Engineer: The target is a DUF2185 domain-containing protein: MELINYFSDANEAVLTTSFVLNKTDQITRVYHHLEDGMWEFISDRAVEESDYKVISMEEILNTDEELLSLSDMERGFFAYRKEPNGTFEIKPSIL

The starting nanobody is: EVQLVESGGGLVQPGGSLRLSCAASGRTSSILYMAWYRQAPGKGRELVAGILSNGITYYADSVKGRFTISRDNAKNTLYLQMNSLRPEDTAVYYCAAVLLRPRPSSPSGQPRLVYWGQGTLVTVSS

Folding the sequences together gives this model.
Amino acid sequence: MELINYFSDANEAVLTTSFVLNKTDQITRVYHHLEDGMWEFISDRAVEESDYKVISMEEILNTDEELLSLSDMERGFFAYRKEPNGTFEIKPSIL
Amino acid sequence: EVQLVESGGGLVQPGGSLRLSCAASGRTSSILYMAWYRQAPGKGRELVAGILSNGITYYADSVKGRFTISRDNAKNTLYLQMNSLRPEDTAVYYCAAVLLRPRPSSPSGQPRLVYWGQGTLVTVSS
């Protein structure tokens, strides 16, 4: 059964990086973490703790239309695309 | 390994205040963020507030303006100041610490490394 309040999560805090927000990088990895329920929208770049930012789910979804297909991705899954602007492949996380 | 111990919960009347503490010990290096979660009876655990290692804070809409998260790095302690408490704030409050893991060169769904405290009960009732 799907949650009716799924769109109310649009204000949910999600993690990203300064490189994604300033458009230096495009999103290639998306995680919906099982352990704490946090969403993480990042690139392939190795980053430090200081590079992380928090924004709303609505704001990050507005950056790329392909992200809308992931809004229903359950906890414990991640999505990856090899090419920027490519189609995401969704897989369960390794436990 | 990180150990987290919450304290400061209790019974309080509506409109009252409480301050929760979470003392962190062990290997606290590389913490990406610490957060407070809560779980009301019969409900799932939900995010209340978090603070990144760089000081950025975030809050659930239901607590914005009433709760304040802070961290004392010298004492390695996370705080949650809860004001204007309401009966719906009644829950067990959990402290969490989430560590940053290096990204592998290939994509993977590596498990998130999260440490949880045992929780502290907050009851808001007349």
């Amino acid at each position: 059964m799907e949650l009716i309040n799924y769109f109310s999560d649009a204000n949910e805090a999600v993690l990203t990086t300064s490189f994604v927000l300033n458009k230096t990088d495009q999103i290639t990895r998306v995680y919906h973490h099982l352990e704490d329920g946090m969403w993480e929208f990042i690139s392939d770049r190795a980053v430090e703790e200081s590079d992380y930012k928090v924004i709303s789910m609505e704001e990050i979804l507005n950056t790329d239309e392909e992200l809308l297909s992931l809004s229903d991705m359950e906890r414990g899954f991640f999505a990856y695309r090899k090419e920027p602007n490519g189609t995401f492949e969704i897989k369960p996380s390794i436990l | 390994e990180v150990q987290l111990v919450e304290s400061g919960g209790g019974l309080v009347q509506p409109g009252g205040s409480l301050r929760l503490s979470c003392a962190a010990s062990g290997r606290t290096s590389s913490i990406l963020y610490m957060a407070w979660y809560r779980q009301a009876p019969g409900k799932g655990r939900e995010l209340v507030a978090g603070i990144l290692s760089n000081g950025i804070t975030y809050y659930a809409d239901s607590v914005k303006g009433r709760f304040t998260i802070s961290r004392d790095n010298a004492k390695n302690t996370l705080y949650l100041q809860m004001n204007s408490l309401r009966p719906e704030d009644t829950a067990v409050y959990y402290c969490a610490a989430v560590l940053l893991r290096p990204r592998p060169s290939s994509p993977s769904g590596q498990p998130r490394l999260v440490y949880w405290g045992q929780g502290t009960l907050v009851t808001v009732s007349s």

Analyst: All structures and binding effects here are predictions from modelled interfaces, not measurements.

Engineer: Numbering each chain sequentially, binder Tyr58 in CDR2 rests against target Ala13, Met38 and Val54. Is Y58R a predicted improvement?

Analyst: No, it's a step backward, so the starting sequence remains the working design. The variant has no reliable pose, but a charged, flexible arginine probably suits this hydrophobic patch less than a ring does.

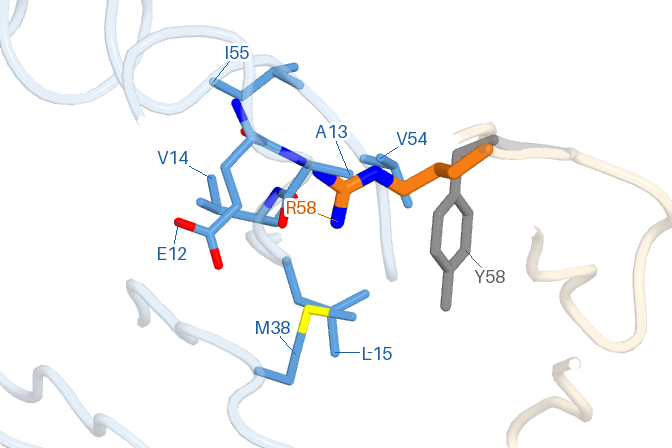
Y58R is overlaid on the earlier pose, with the old side chain gray, the new one orange and target residues, including Ala13, Met38 and Val54, blue. Here and below, any dashes link polar atoms that lie close in one sampled model; the text goes by what most predictions agree on, which may be fewer bonds.

Engineer: In the binder's CDR3, Leu100 lies against target Glu48, Glu49 and Tyr52, while Ser106 grazes target Arg29. Is predicted binding up, down or flat after L100F and S106A?

Analyst: Up, and this becomes the working design. Both positions keep their partners. Binder Tyr33 now meets target Met38, binder Arg103 meets target Tyr31, and the binder's Ser105 backbone hydrogen-bonds to target Arg29. Phenylalanine may cover its patch more fully, though neither mutation is tested alone.

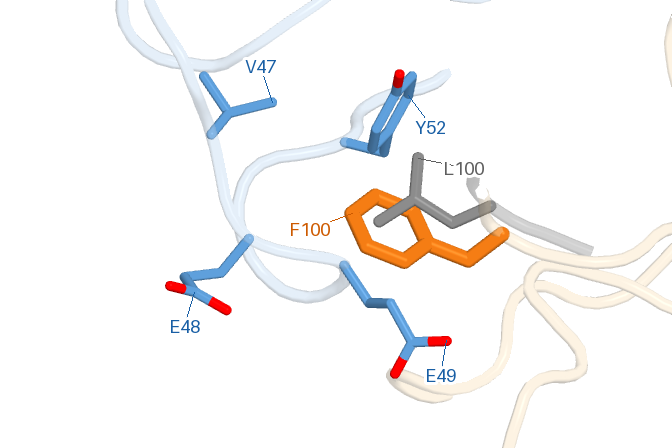
L100F is shown beside target Glu48, Glu49 and Tyr52.

Engineer: Binder Leu32 and Phe100 share target Glu49 and Tyr52, and binder Tyr58 covers its hydrophobic patch. With L32W, Y58G and F100R, would the binder be expected to hold more firmly?

Analyst: No, far less firmly, and no dependable pose emerges. Removing two interface rings while adding a bulky tryptophan plausibly leaves gaps in some places and crowding in another.

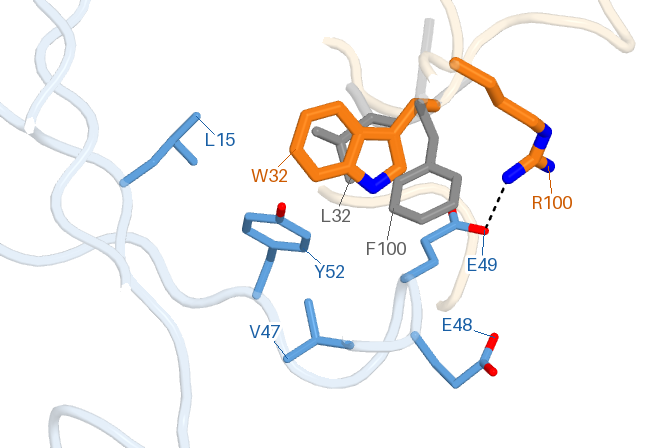
L32W and F100R are shown near target Glu48, Glu49 and Tyr52.

Engineer: Binder Gln110 in CDR3 has no lasting target contact. Does Q110E make the predicted binding weaker?

Analyst: No, stronger, and the mutation is kept. The glutamate only brushes target Ile94, but the binder's Gly109 backbone gains hydrogen bonds to target Ser93 and Ile94, and binder Arg112 gains one to target Tyr52. The benefit may come indirectly, through how the loop settles.

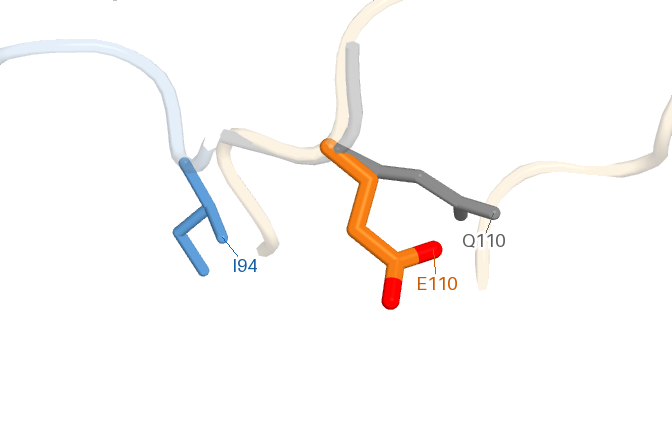
Q110E is shown beside target Ile94.

Engineer: Binder Arg103 in CDR3 leans on target Tyr31 and Ile42 and forms a salt bridge with Glu40. Only designs with better predicted binding fit my budget. Does R103P qualify?

Analyst: It doesn't; predicted binding goes down. Proline contacts target Ile42 and Val47, without the salt bridge, and the loop's hydrogen bonds to target Ser93 and Tyr52 disappear. Those wider losses suggest that proline's constrained backbone distorts the loop.

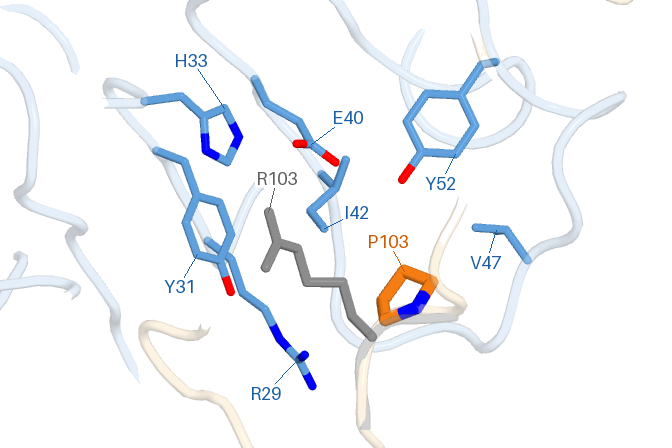
R103P is shown among target Tyr31, Glu40, Ile42 and Val47.

Engineer: In CDR3, binder Ala106 skims target Arg29, and binder Pro111 sits against target Ile94. Do A106S and P111G sacrifice predicted binding strength?

Analyst: Yes, strength is sacrificed. The glycine makes a backbone hydrogen bond with target Ile94, but the bonds to target Ser93 and Tyr52 go, as does binder Tyr37's contact with target Asp36. Glycine may loosen the loop, although the two mutations aren't separated here.

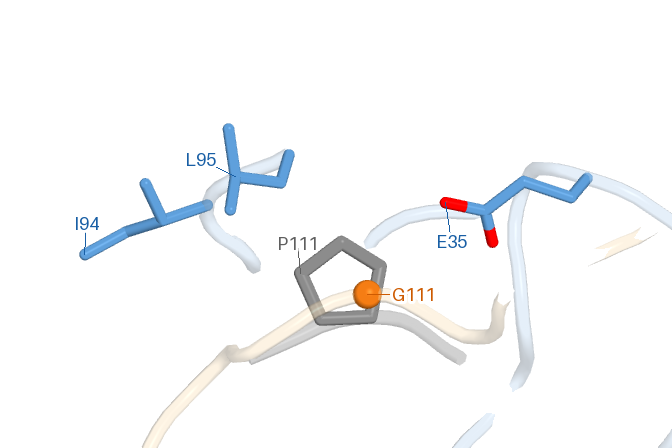
P111G is shown with target Glu35, Ile94 and Leu95.

Engineer: Binder Tyr33 in CDR1 touches target Leu15 and Met38 and hydrogen-bonds to Asp36. Binder Leu52 in CDR2 meets target Leu15, Tyr52, Lys53 and Val54, sharing the last with binder Tyr58. Do Y33W, L52D and Y58M improve on the working design?

Analyst: No, they're a large predicted step backward, with no trustworthy pose. Burying aspartate against a largely nonpolar surface is probably costly, and losing either tyrosine could contribute.

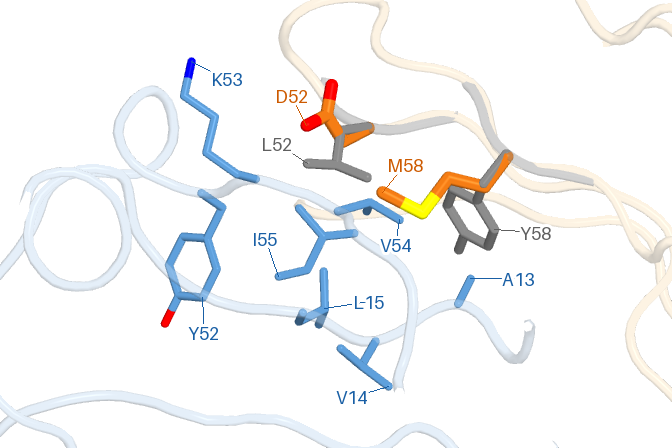
Y58M and L52D are overlaid on the earlier pose near target Ala13, Leu15, Tyr52 and Val54.

Engineer: Binder Leu52 has those same contacts, the binder's Pro104 backbone bonds to target Arg29, and binder Glu110 grazes target Ile94. Up, down or flat after L52I, P104W and E110F?

Analyst: Far down, by prediction, and the binder can't be placed with confidence. Two large aromatics might reshape CDR3, or isoleucine's branching might fit poorly, but there are no contacts to settle it.

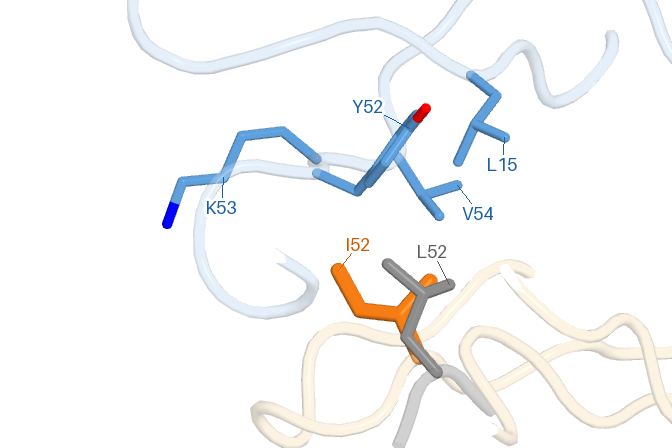
L52I is shown with target Leu15, Tyr52, Lys53 and Val54.

Engineer: In CDR2, binder Ser53 hydrogen-bonds to target Glu49, and binder Asn54 to the backbone of target Ser50 and Tyr52. Binder Phe100 covers target Glu48, Glu49 and Tyr52. Would S53G, N54D and F100V give a firmer hold?

Analyst: No, the expected hold is much weaker, and the pose is uncertain. Aspartate lacks asparagine's hydrogen-bond donor and brings negative charge near an acidic stretch, while valine covers less surface. Either could matter, as could the lost serine.

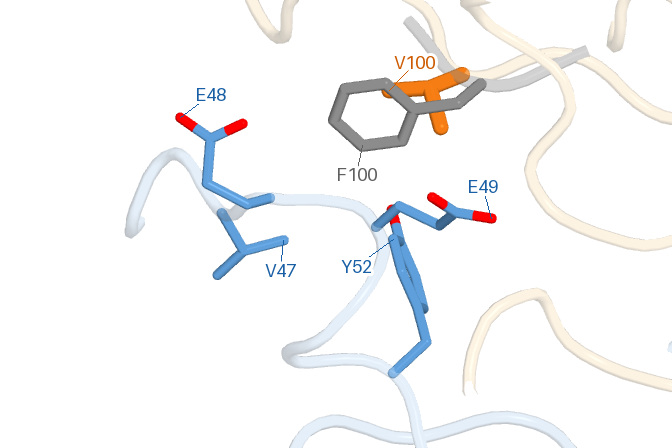
F100V is shown beside target Glu48, Glu49 and Tyr52.

Engineer: Binder Tyr33 contacts target Leu15, Asp36 and Met38, and binder Arg103 contacts target Tyr31, Glu40 and Ile42. Do Y33L and R103L weaken predicted binding?

Analyst: No, it's about unchanged, and the working design stays. Binder Leu33 just reaches target Met38, while binder Leu103 rests on target Arg29 and Asp44. Hydrogen bonds to target Glu49, Ser50 and Ser93 are lost, but binder Arg112 gains a salt bridge with target Asp36, which may compensate. Neither replaced side chain seems indispensable.

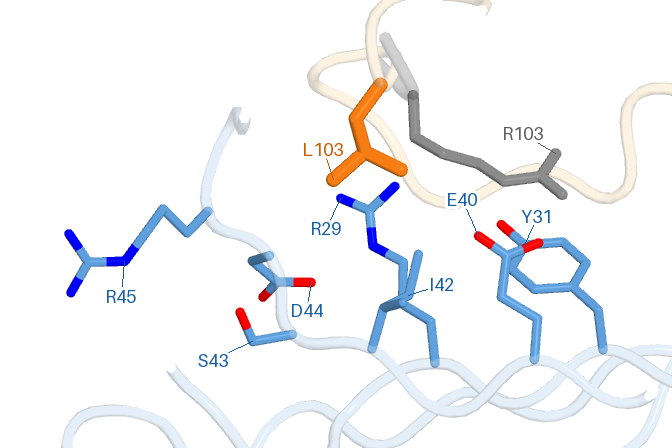
R103L is shown among target Arg29, Tyr31, Glu40 and Asp44.

Engineer: Binder Ser29 in CDR1 brushes target Glu49, binder Leu99 in CDR3 has no steady partner, and binder Ala106 skims target Arg29. Does a design with S29F, L99P and A106S qualify for my budget?

Analyst: It qualifies; predicted binding goes up, and all three carry forward. Binder Phe29 and Pro99 make no lasting contact, and Ser106 still skims target Arg29. Binder Ser30 replaces Ser53 in bonding to target Glu49, binder Tyr33 bonds to target His33, and binder Pro111 reaches target Leu95. The new proline might steady CDR3, but its effect isn't isolated.

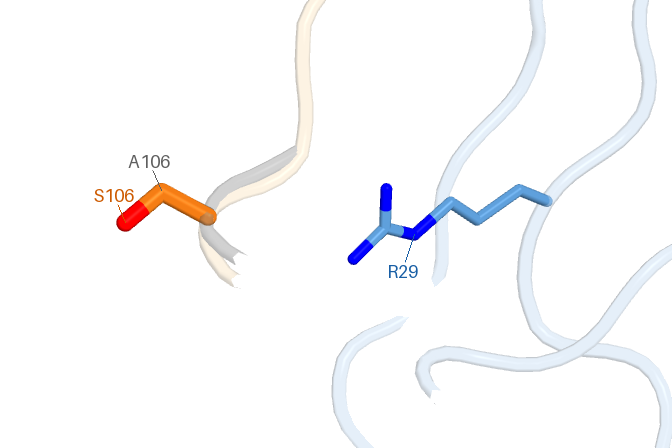
A106S is shown beside target Arg29.

Engineer: Binder Leu32 touches target Glu49 and Tyr52, binder Ile56 touches target Lys53 and Val54, and the binder's Gly109 backbone bonds to target Ser93. Do L32I, I56Y and G109N, one in each CDR, sacrifice predicted strength?

Analyst: Yes, a great deal, and no convincing pose remains. Each mutation adds bulk or moves a branch at a contact, so poor fit is plausible, though the blame can't be assigned.

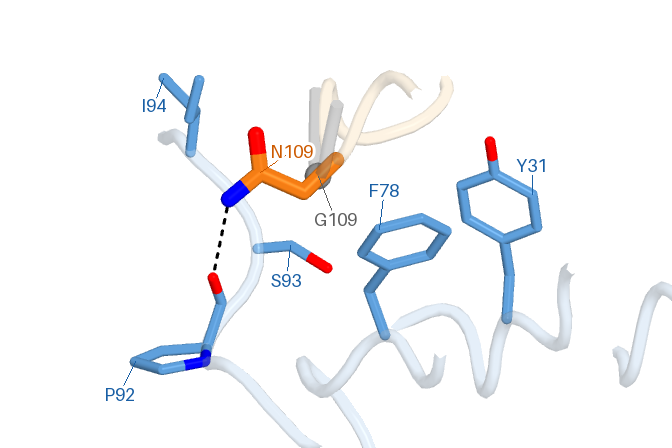
G109N is shown near target Tyr31, Phe78, Ser93 and Ile94.

Engineer: Take that same glycine alone, with its bond to target Ser93. Is G109V an improvement over the working design?

Analyst: No, it's a predicted step backward. Valine lies against target Ile94 instead of making that bond. Binder Arg103 leaves target Tyr31 for the like-charged Arg29, and binder Tyr33 loses its bond to target His33. Glycine probably permits a backbone shape that valine resists.

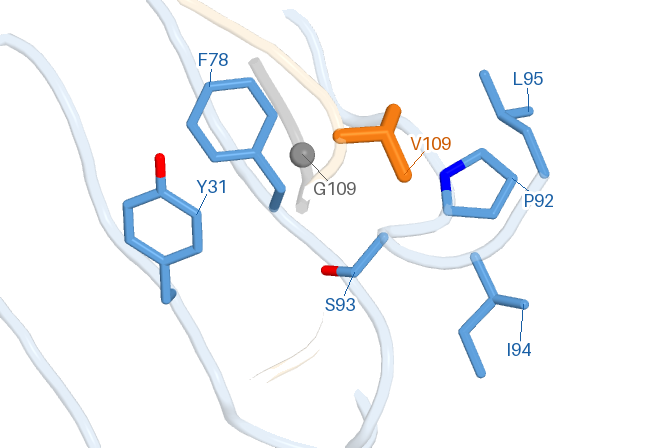
G109V is shown near target Tyr31, Ser93, Ile94 and Leu95.

Engineer: Binder Phe29 has no persistent target contact. Is computed binding up, down or flat after reverting it with F29S?

Analyst: Flat, so the working design keeps Phe29. Serine makes no steady contact either, though binder Ser53 regains its bond to target Glu49. This suggests the earlier gain owes more to L99P, A106S or both.

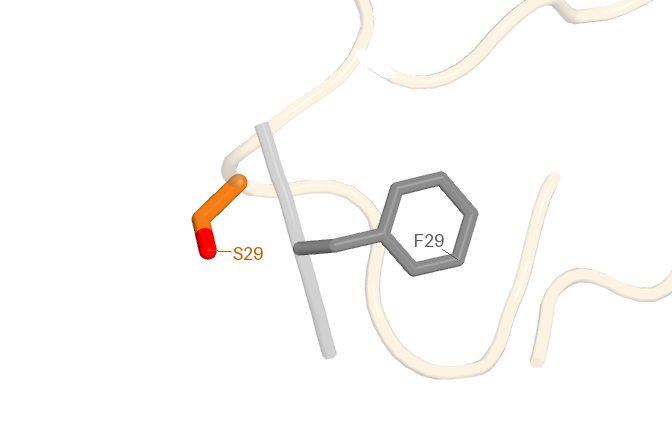
F29S is shown with the old binder overlaid on the new pose and no target residue close enough to draw.

Engineer: Binder Ser30 in CDR1 bonds to target Glu49. In CDR3, binder Val98 grazes target Asp36, and binder Arg101 has no stable contact. Would S30G, V98T and R101E tighten the predicted grip?

Analyst: No, they loosen it greatly, leaving the pose unresolved. Glycine removes a bonding hydroxyl, and glutamate may be repelled by the target's nearby acidic residues, but the individual effects are unknown.

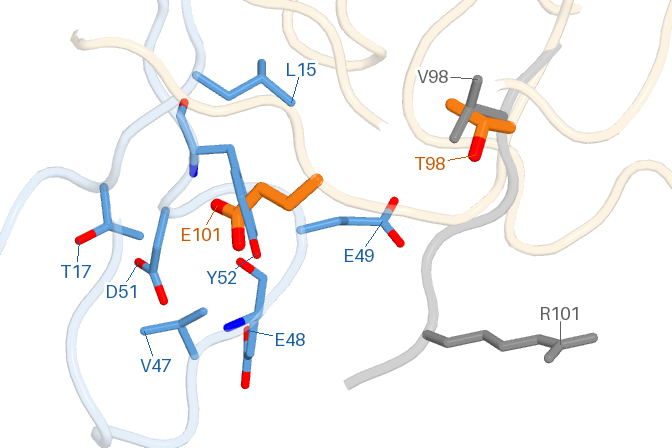
R101E and V98T are overlaid on the earlier pose near target Glu48, Glu49, Asp51 and Tyr52.

Engineer: Binder Phe100 covers target Glu48, Glu49 and Tyr52, and binder Arg103 engages target Tyr31, Glu40 and Ile42. Do F100L and R103P make a weaker binder in the predictions?

Analyst: Yes, far weaker. Leucine retains only target Glu49, and proline rests on target Ala46. The binder's CDR1 also loses contacts with target Glu49 and Leu15, despite some gains elsewhere. Losing the ring may compound a loop distortion from proline.

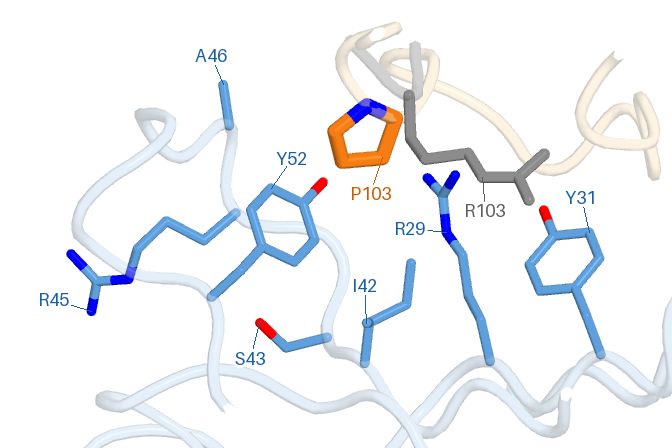
R103P is shown among target Arg29, Tyr31, Ile42 and Ala46.

Engineer: The backbones of binder Ser105 and Ser108 in CDR3 bond to target Arg29 and Tyr31, respectively. Do S105Q and S108M sacrifice computed strength?

Analyst: Yes, it falls. Glutamine keeps its backbone bond, but methionine loses the bond to target Tyr31 and scarcely reaches target Phe78. Binder Tyr33 also loses its bond to target His33. New loop contacts with target Arg29 and Ser93 apparently don't compensate, perhaps because this stretch fits best with small residues.

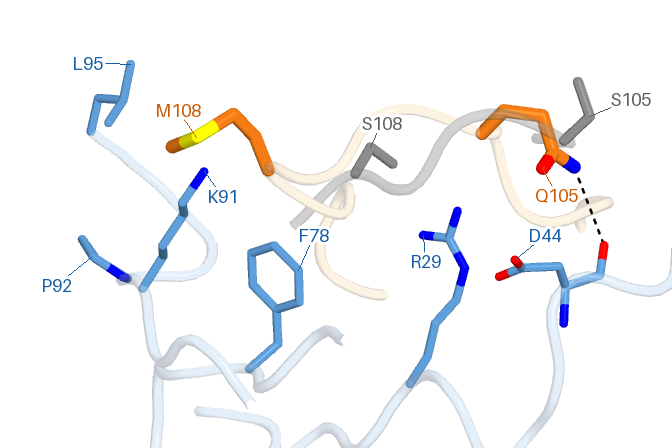
S108M and S105Q are shown near target Arg29, Asp44, Phe78 and Pro92.

Engineer: Which design comes out best overall?

Analyst: The one carrying S29F, L99P, L100F and Q110E, which is predicted to bind far better than the start: EVQLVESGGGLVQPGGSLRLSCAASGRTFSILYMAWYRQAPGKGRELVAGILSNGITYYADSVKGRFTISRDNAKNTLYLQMNSLRPEDTAVYYCAAVPFRPRPSSPSGEPRLVYWGQGTLVTVSS

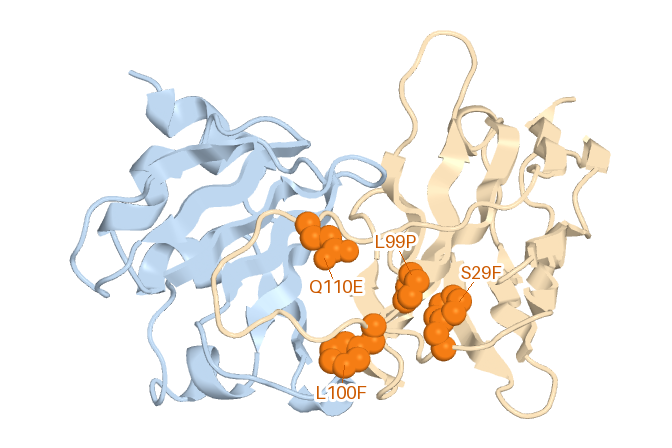
The final complex shows the target in pale blue and the binder in pale orange, with side chains that differ from the start as orange spheres.

Engineer: What does this target want from a binder?

Analyst: The predictions favor an aromatic at binder position 100, with Leu32, against target Glu49 and Tyr52. They also favor binder Leu52, Ile56 and Tyr58 as hydrophobic cover around target Val54, and hydrogen bonding from binder Ser30 and Asn54. Much of that evidence comes from combined mutations.

In CDR3, they favor Pro99, Glu110 and Pro111 in a loop whose small Ser105, Ser108 and Gly109 offer backbone bonds to target Arg29, Tyr31 and Ser93. Binder Tyr33 and Arg103 make both polar and nonpolar contacts yet tolerate leucine as a pair, and binder position 29 takes serine or phenylalanine. The predictions disfavor arginine at binder position 58, proline at 103 and bulk at 109, and, less certainly, acidic residues at 52, 54 or 101.